Changing a minibinder against a Pseudoalteromonas DUF4426 protein

The target was a DUF4426 domain-containing protein from Pseudoalteromonas, possibly one domain of it: MIKILLPLVILSGLAQAKADKPFTIDNTQIYTDTTLFYSDKNIRPQSSDFKVKSAITMSNEDGERAVLLSVENLSSGRRILEPHHLMVTYADGTAKVLTSLPDKLSFKGGEIINVTVNLDSSLYPVISLVTSNNLQ

The starting design was a 68-residue helical minibinder: SEAEEALRAALHEDSTVNVRKLIAMGYSDEDIRDIALQIVAFNYGESPVVKRIGKEVVDEVIAELRAQ

Predicted starting complex, target first:
């Protein structure tokens, strides 16, 4: 009984999500190693031991934004990734420190974790997502 | 199976996971597998079926697309 229900839920979920507004990969490349378009230099991510290794930006039909991140803990000790460790920049030059993450993400020393984050809605695509260690 | 077919459709559809685009962006097969499964989970939720067969299905799709 339980085995049958699990496959049915998964199939239904895939079909329903496909009919809704799924996130797809944006055509624009993102920059993680420079923020030349970082317009307001007073906005900064909180200092941390995290570094974004790569980022894939996504959006849906409603202009909702998301980013699949590969994040590394550069320290030898356990660290928790918090929203204020991350700063997003949009194509209009606006920069924002994140306000939420899907879960508390605990990283062992040196660990690299892939995490997908939802961003605030924006008319402009994401062009950079960085920690303090990605900024010059 | 129906679950396998649904997953394959999600990997090839331009509006969902676009494995062809990930190949064009130059990602390795290992990275494409991880990325594709992450996007599937993000859009549709985690699933025991995808955990069981997802790696194999993604690898097959990558091989098919690279052969073109």
């Amino acid at each position: 009984m339980i085995k049958i229900l699990l496959p049915l839920v998964i199939l239904s979920g895939l079909a329903q999500a496909k009919a809704d507004k799924p996130f797809t990969i944006d055509n624009t490349q993102i920059y993680t190693d420079t923020t030349l378009f970082y317009s307001d230099k007073n906005i900064r991510p909180q200092s941390s031991d995290f570094k974004v290794k790569s980022a894939i930006t996504m959006s849906n039909e409603d202009g909702e934004r998301a980013v699949l991140l590969s994040v590394e803990n550069l320290s030898s000790g356990r660290r928790i990734l918090e929203p204020h460790h991350l700063m997003v920049t949009y194509a209009d030059g606006t920069a924002k420190v994140l306000t939420s993450l899907p879960d508390k993400l605990s990283f062992k020393g040196g660990e690299i974790i892939n995490v997908t984050v939802n961003l605030d809605s924006s008319l402009y695509p994401v062009i950079s997502l960085v920690t303090s260690n990605n900024l010059q | 199976s129906e679950a396998e077919e649904a997953l394959r459709a999600a990997l090839h559809e331009d509006s969902t996971v676009n494995v062809r685009k990930l190949i064009a962006m130059g990602y390795s097969d290992e990275d494409i597998r991880d990325i594709a499964l992450q996007i599937v989970a993000f859009n549709y939720g985690e699933s025991p079926v995808v955990k069981r067969i997802g790696k194999e299905v993604v690898d097959e799709v990558i091989a098919e697309l690279r052969a073109q």

The site combined a target loop around P22 to N27, a strand surface including I56, M58, L68 and N114, and a helix bearing L14. The binder's first helix met the loop through K21 and L22, while its second laid I35, Q38, I39, F42 and N43 across the strands and loop. All structures and outcomes here were computed, and none was measured in an assay.

The first variant carried S47M, at a binder loop position that made no lasting contact with the target. The change was predicted to be harmless. Methionine found no partner either, so its extra hydrophobic surface apparently went unused.

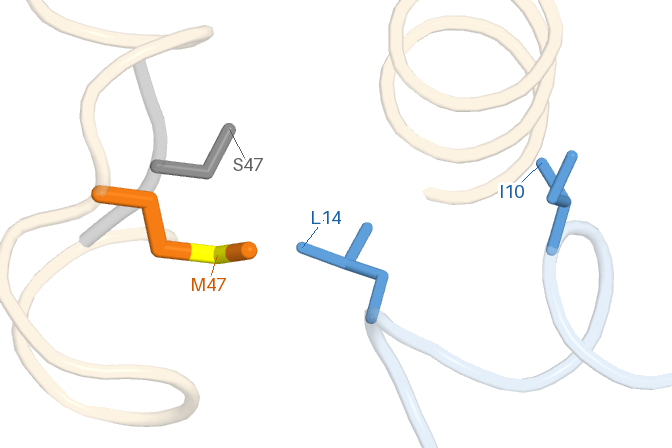
S47M near target I10 and L14, with the old side chain gray, the new one orange and target residues blue. Throughout, dashed lines are the polar contacts of just the one model drawn; the description keeps to bonds found in a majority of the models.

The next variant combined E2L, T16L and N43Y. Binder E2 was free of the target, T16 grazed target P22 to T24, and N43 lay against P22 and F23, hydrogen-bonding to the F23 backbone. It ranked worse than the start. The model could not place it reliably, leaving no new contacts to interpret. Losing the asparagine's bond was a plausible cause, though not an isolated one.

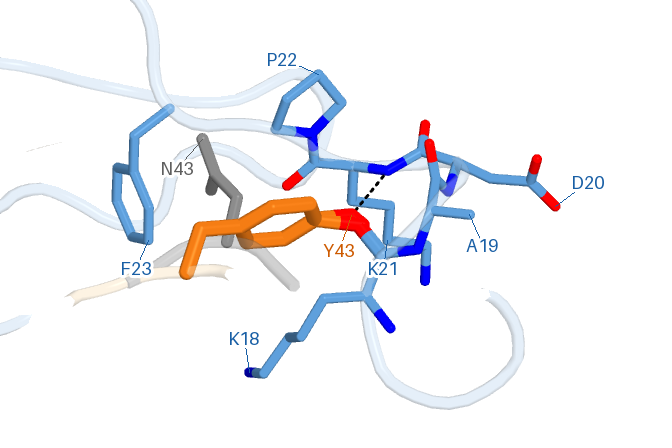
N43Y beside target K18 to F23.

E13P, N43H and Y44L followed. Binder E13 had no regular partner, N43 held the target loop, and Y44 rested on target L14 and A17. By the score, this variant was far inferior. Its placement was also uncertain. Proline may have disturbed the first helix, or either of the other changes may have loosened the interface.

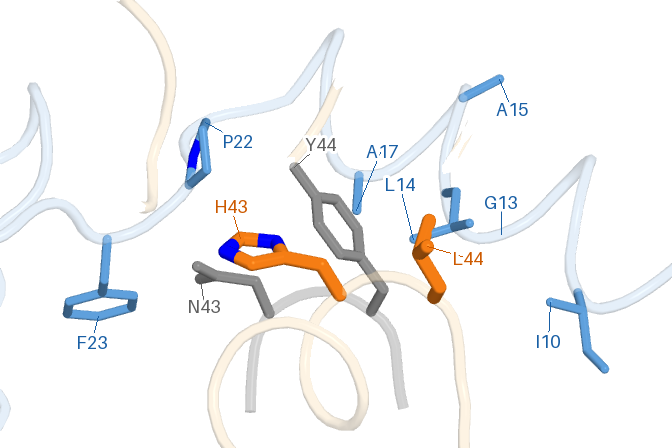
N43H and Y44L, laid onto the earlier design's pose, near target L14, A17, P22 and F23.

I39V shortened a second-helix residue that sat against target I25 and M58. The model judged this variant less likely to bind. Valine kept both neighbours but, being a carbon smaller, probably filled the hydrophobic space between them less well.

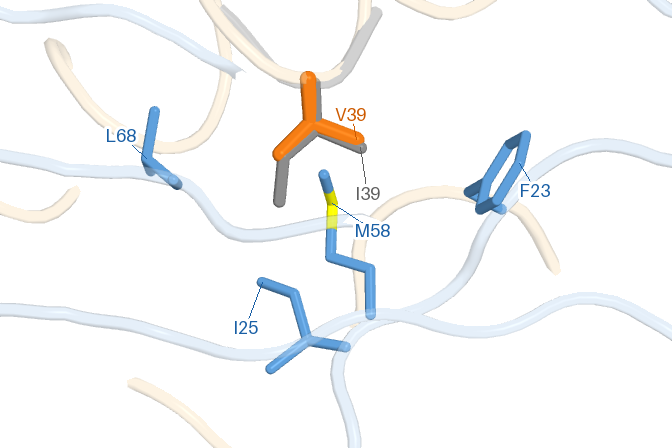
I39V among target F23, I25, M58 and L68.

The same binder position changed in E2Q, I39H and V49P, where only I39 had been in steady contact. The combination was predicted to be harmful. Histidine traded the contacts with target I25 and M58 for a hydrogen bond to the F23 backbone, and the binder moved, with its K21 losing hold of target I25 and D26. A polar ring may have suited this greasy spot poorly, although the proline could also have contributed.

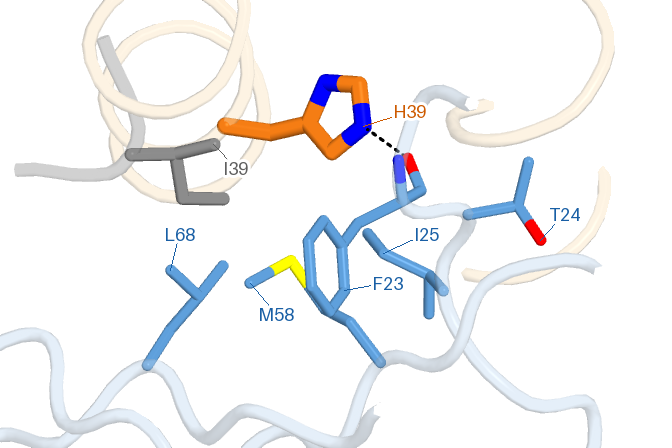
I39H near target F23, I25 and M58.

E2D shortened an unengaged side chain near the binder's N-terminus. The ranking was essentially unchanged. Aspartate only brushed target P7, presumably too lightly to matter.

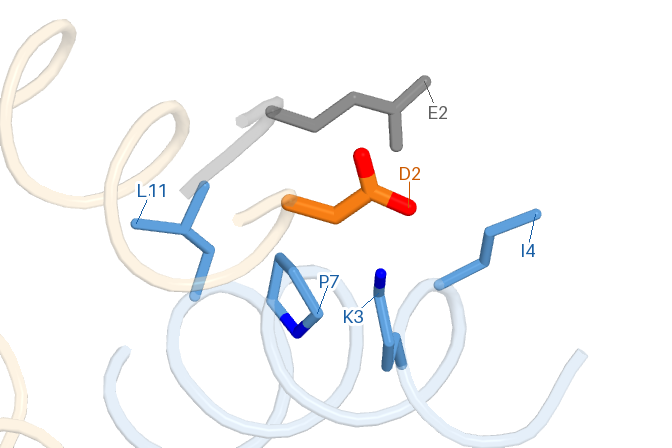
E2D near target K3, I4, P7 and L11.

Q38R replaced a binder glutamine that lay across target L68 and N114. This variant was far superior by the score and became the best design so far. Arginine kept those neighbours, but the binder settled differently: its A10, D14 and V17 now met target K18, P22 and T24 respectively, while its K21 lost the bond to the target D26 backbone. Arginine's long stem and charged tip may have suited this mixed hydrophobic and polar surface, favoring a pose that engaged more of the first helix.

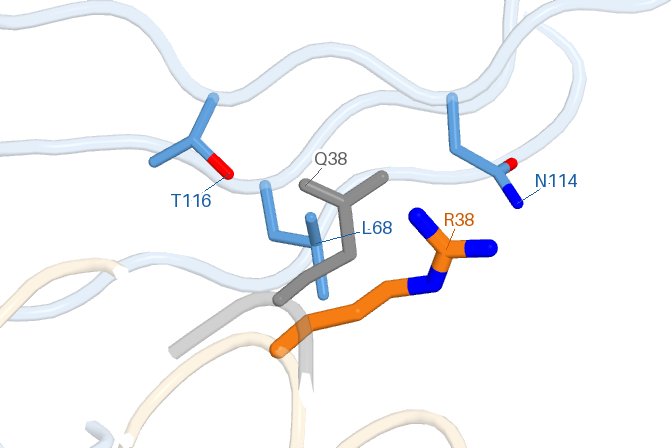
Q38R beside target L68, N114 and T116.

On that background came V17F, I39V and Y44F. Binder V17 touched target T24, I39 touched I25 and M58, and Y44 now leaned on K18. The result ranked far worse. F17 and V39 retained their partners, but F44 had none. In the altered pose, binder R38 gained hydrogen bonds to target V115 and T116, while binder D14 and N18 lost contacts with the loop. I39V had already been unfavorable alone and probably bore some of the blame.

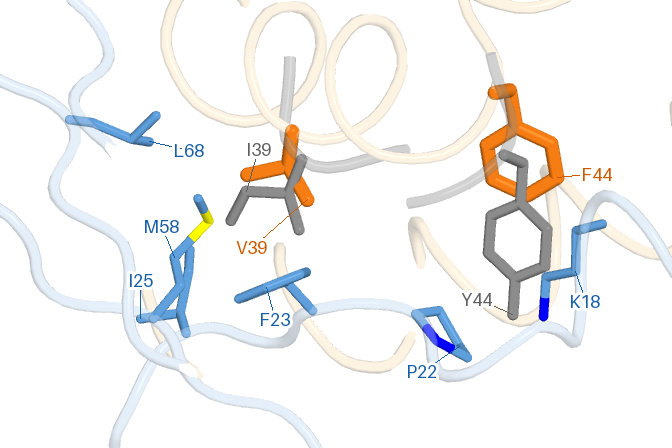
I39V and Y44F with target K18, I25, M58 and L68.

N43D put a charge on the binder residue that contacted target P22 and F23 and bonded to the F23 backbone. It was inferior to the best design so far. Aspartate kept a backbone bond and the P22 contact but no longer nestled against F23, even as binder N18 gained a bond there. A neutral amide seemed to fit better, perhaps because a carboxylate is costly to shield from water.

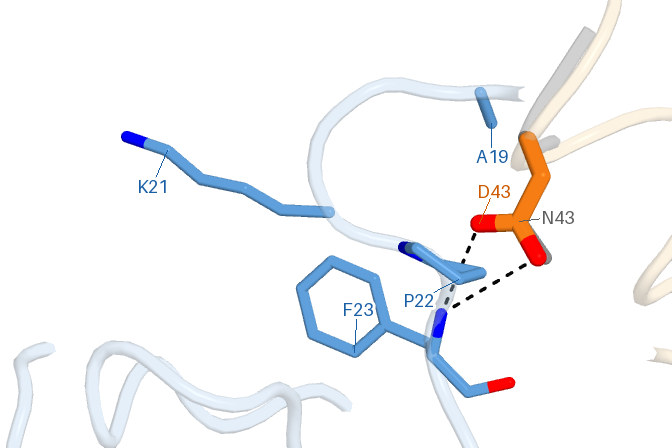
N43D beside target A19, K21, P22 and F23.

R38M exchanged the binder arginine over target L68 and N114 for an uncharged side chain. By the model, binding became far less likely. Methionine kept both contacts and added V115, yet the binder repositioned, and its A10, D14 and V17 lost the contacts that had arrived with arginine. This suggested that covering the surface was insufficient without arginine's reach or charged tip.

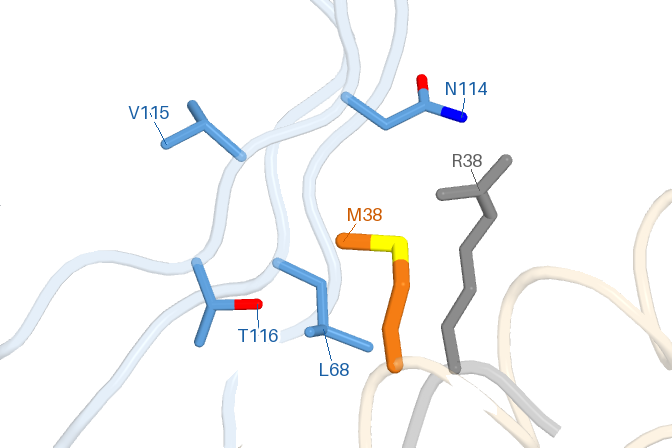
R38M beside target L68, N114, V115 and T116.

V49E altered a residue in the binder's third helix that had come to touch target L14. The model treated it as neutral, and it was not kept. Glutamate lost that contact, and binder A10 and Y44 parted from target K18, so these peripheral contacts seemed dispensable.

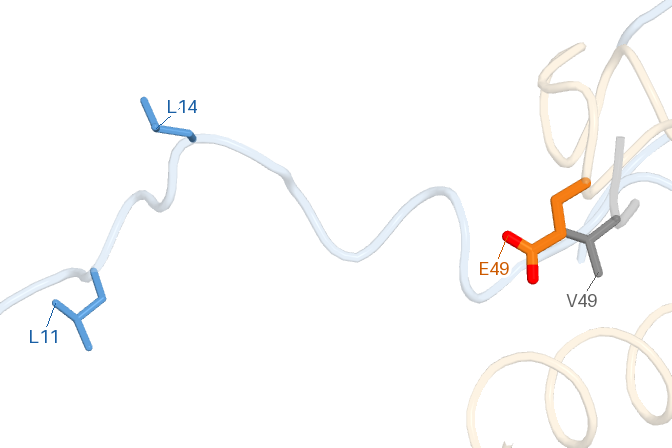
V49E near target L11 and L14.

Another variant joined D14Y, I35T and V49E, whose original residues touched target P22, I56 and L14 respectively. It ranked better and, with all three changes, became the best design so far. Tyrosine spanned target P22 and T24, threonine only skimmed I56 and L68, and glutamate made no lasting contact. Since V49E alone had been neutral, the gain probably involved one or both of the others. An aromatic ring covering more of the loop was an attractive explanation, but no variant isolated it.

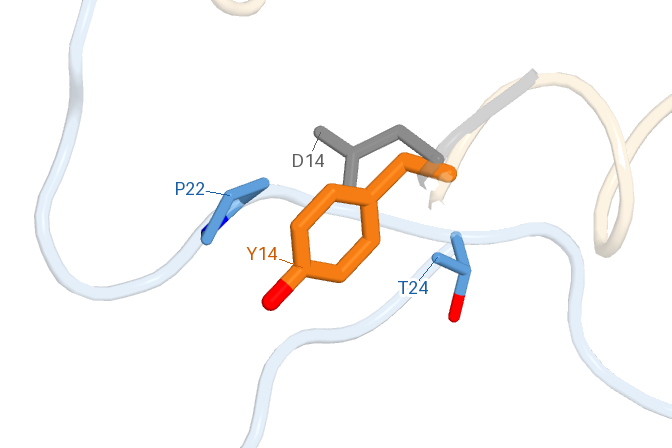
D14Y against target P22 and T24.

A3E replaced a binder alanine in faint contact with target L14. It ranked level with the best design so far and was not carried forward. Glutamate engaged nothing consistently, as might be expected at the fringe of the site.

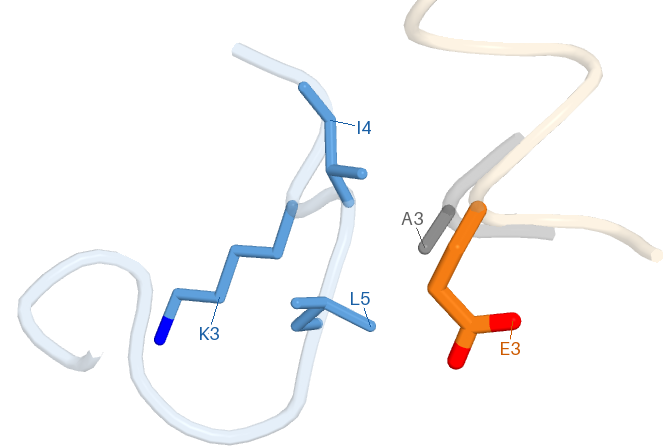
A3E, with the old binder laid onto the new pose, near target K3, I4 and L5.

Y14H, V17H and N18Y all fell on the binder's first helix. Y14 had covered target P22 and T24, V17 had touched T24, and N18 had met T24 and I25 while bonding to the I25 backbone. Together the changes were predicted to be very harmful. H17 kept T24, but H14 reached only P22, and Y18 gave up I25, bonding to the F23 backbone instead. The helix probably fitted the loop less closely, though no single change could be blamed.

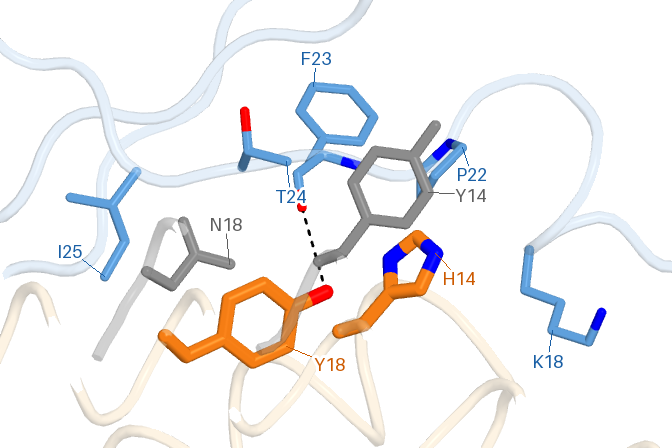
N18Y and Y14H along target P22, F23, T24 and I25.

Next came N18V, R38L and Y44D. Binder N18 held target T24 and I25, Y44 touched K18, and R38, in the current design, supplemented its L68 and N114 contacts with a hydrogen bond to the L69 backbone. This variant proved far inferior by the score. Valine retained only T24, leucine retained L68 and N114 without the bond, and aspartate just grazed K18 and A19. Binder Y14, Y27 and I39 also lost contacts. Removing polar groups that anchored the target backbone was a likely cost, consistent with R38M.

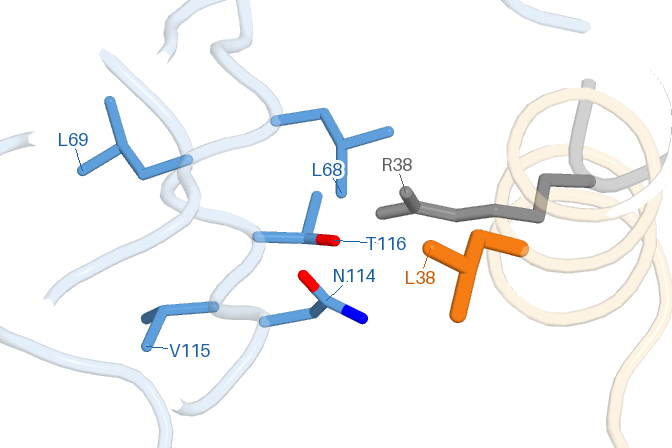
R38L beside target L68, L69 and N114.

V17H, I39L and Y44F changed binder residues that touched, in turn, target T24, the patch formed by I25, M58 and L68, and K18. The model found this variant much less likely to bind. Histidine stayed on T24, leucine lost L68, and phenylalanine moved to A15 and A19. As the binder slid, its R38 lost target L68 and the L69 bond. Leucine's different branching may have spoiled the fit, but the other changes were equally unexamined on their own.

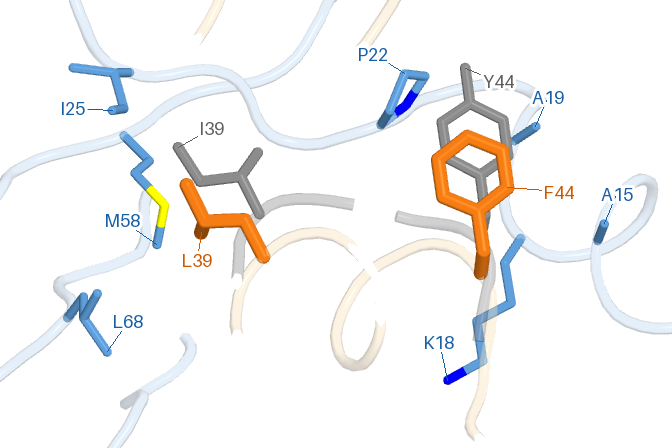
I39L and Y44F with target A15, K18, A19, I25, M58 and L68.

The overall best design carried D14Y, I35T, Q38R and V49E, ranked far better than the start, and had a confidently predicted interface: SEAEEALRAALHEYSTVNVRKLIAMGYSDEDIRDTALRIVAFNYGESPEVKRIGKEVVDEVIAELRAQ

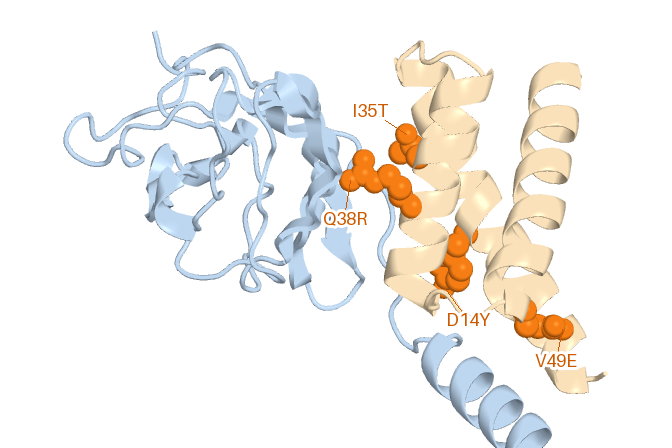
The final complex, with the target pale blue, the binder pale orange and side chains that differ from the start as orange spheres.

The predictions favored a binder that held the target's loop and strand surface together. Single changes supported arginine at binder position 38 over target L68 and N114, isoleucine at 39 against I25 and M58, and neutral asparagine at 43 beside P22 and F23. Binder F42 lay among target F23, M58, A66, T116 and N118, but was never varied.

With less certainty, the predictions favored tyrosine at binder 14 over target P22 and T24, a small hydrophobic residue at 17, asparagine at 18 to bond with the I25 backbone, and tyrosine at 44, all judged only in combinations. Binder positions 2, 3, 47 and 49 tolerated the single changes tried. The model argued against a purely hydrophobic residue at 38, a smaller one at 39 and a negative charge at 43.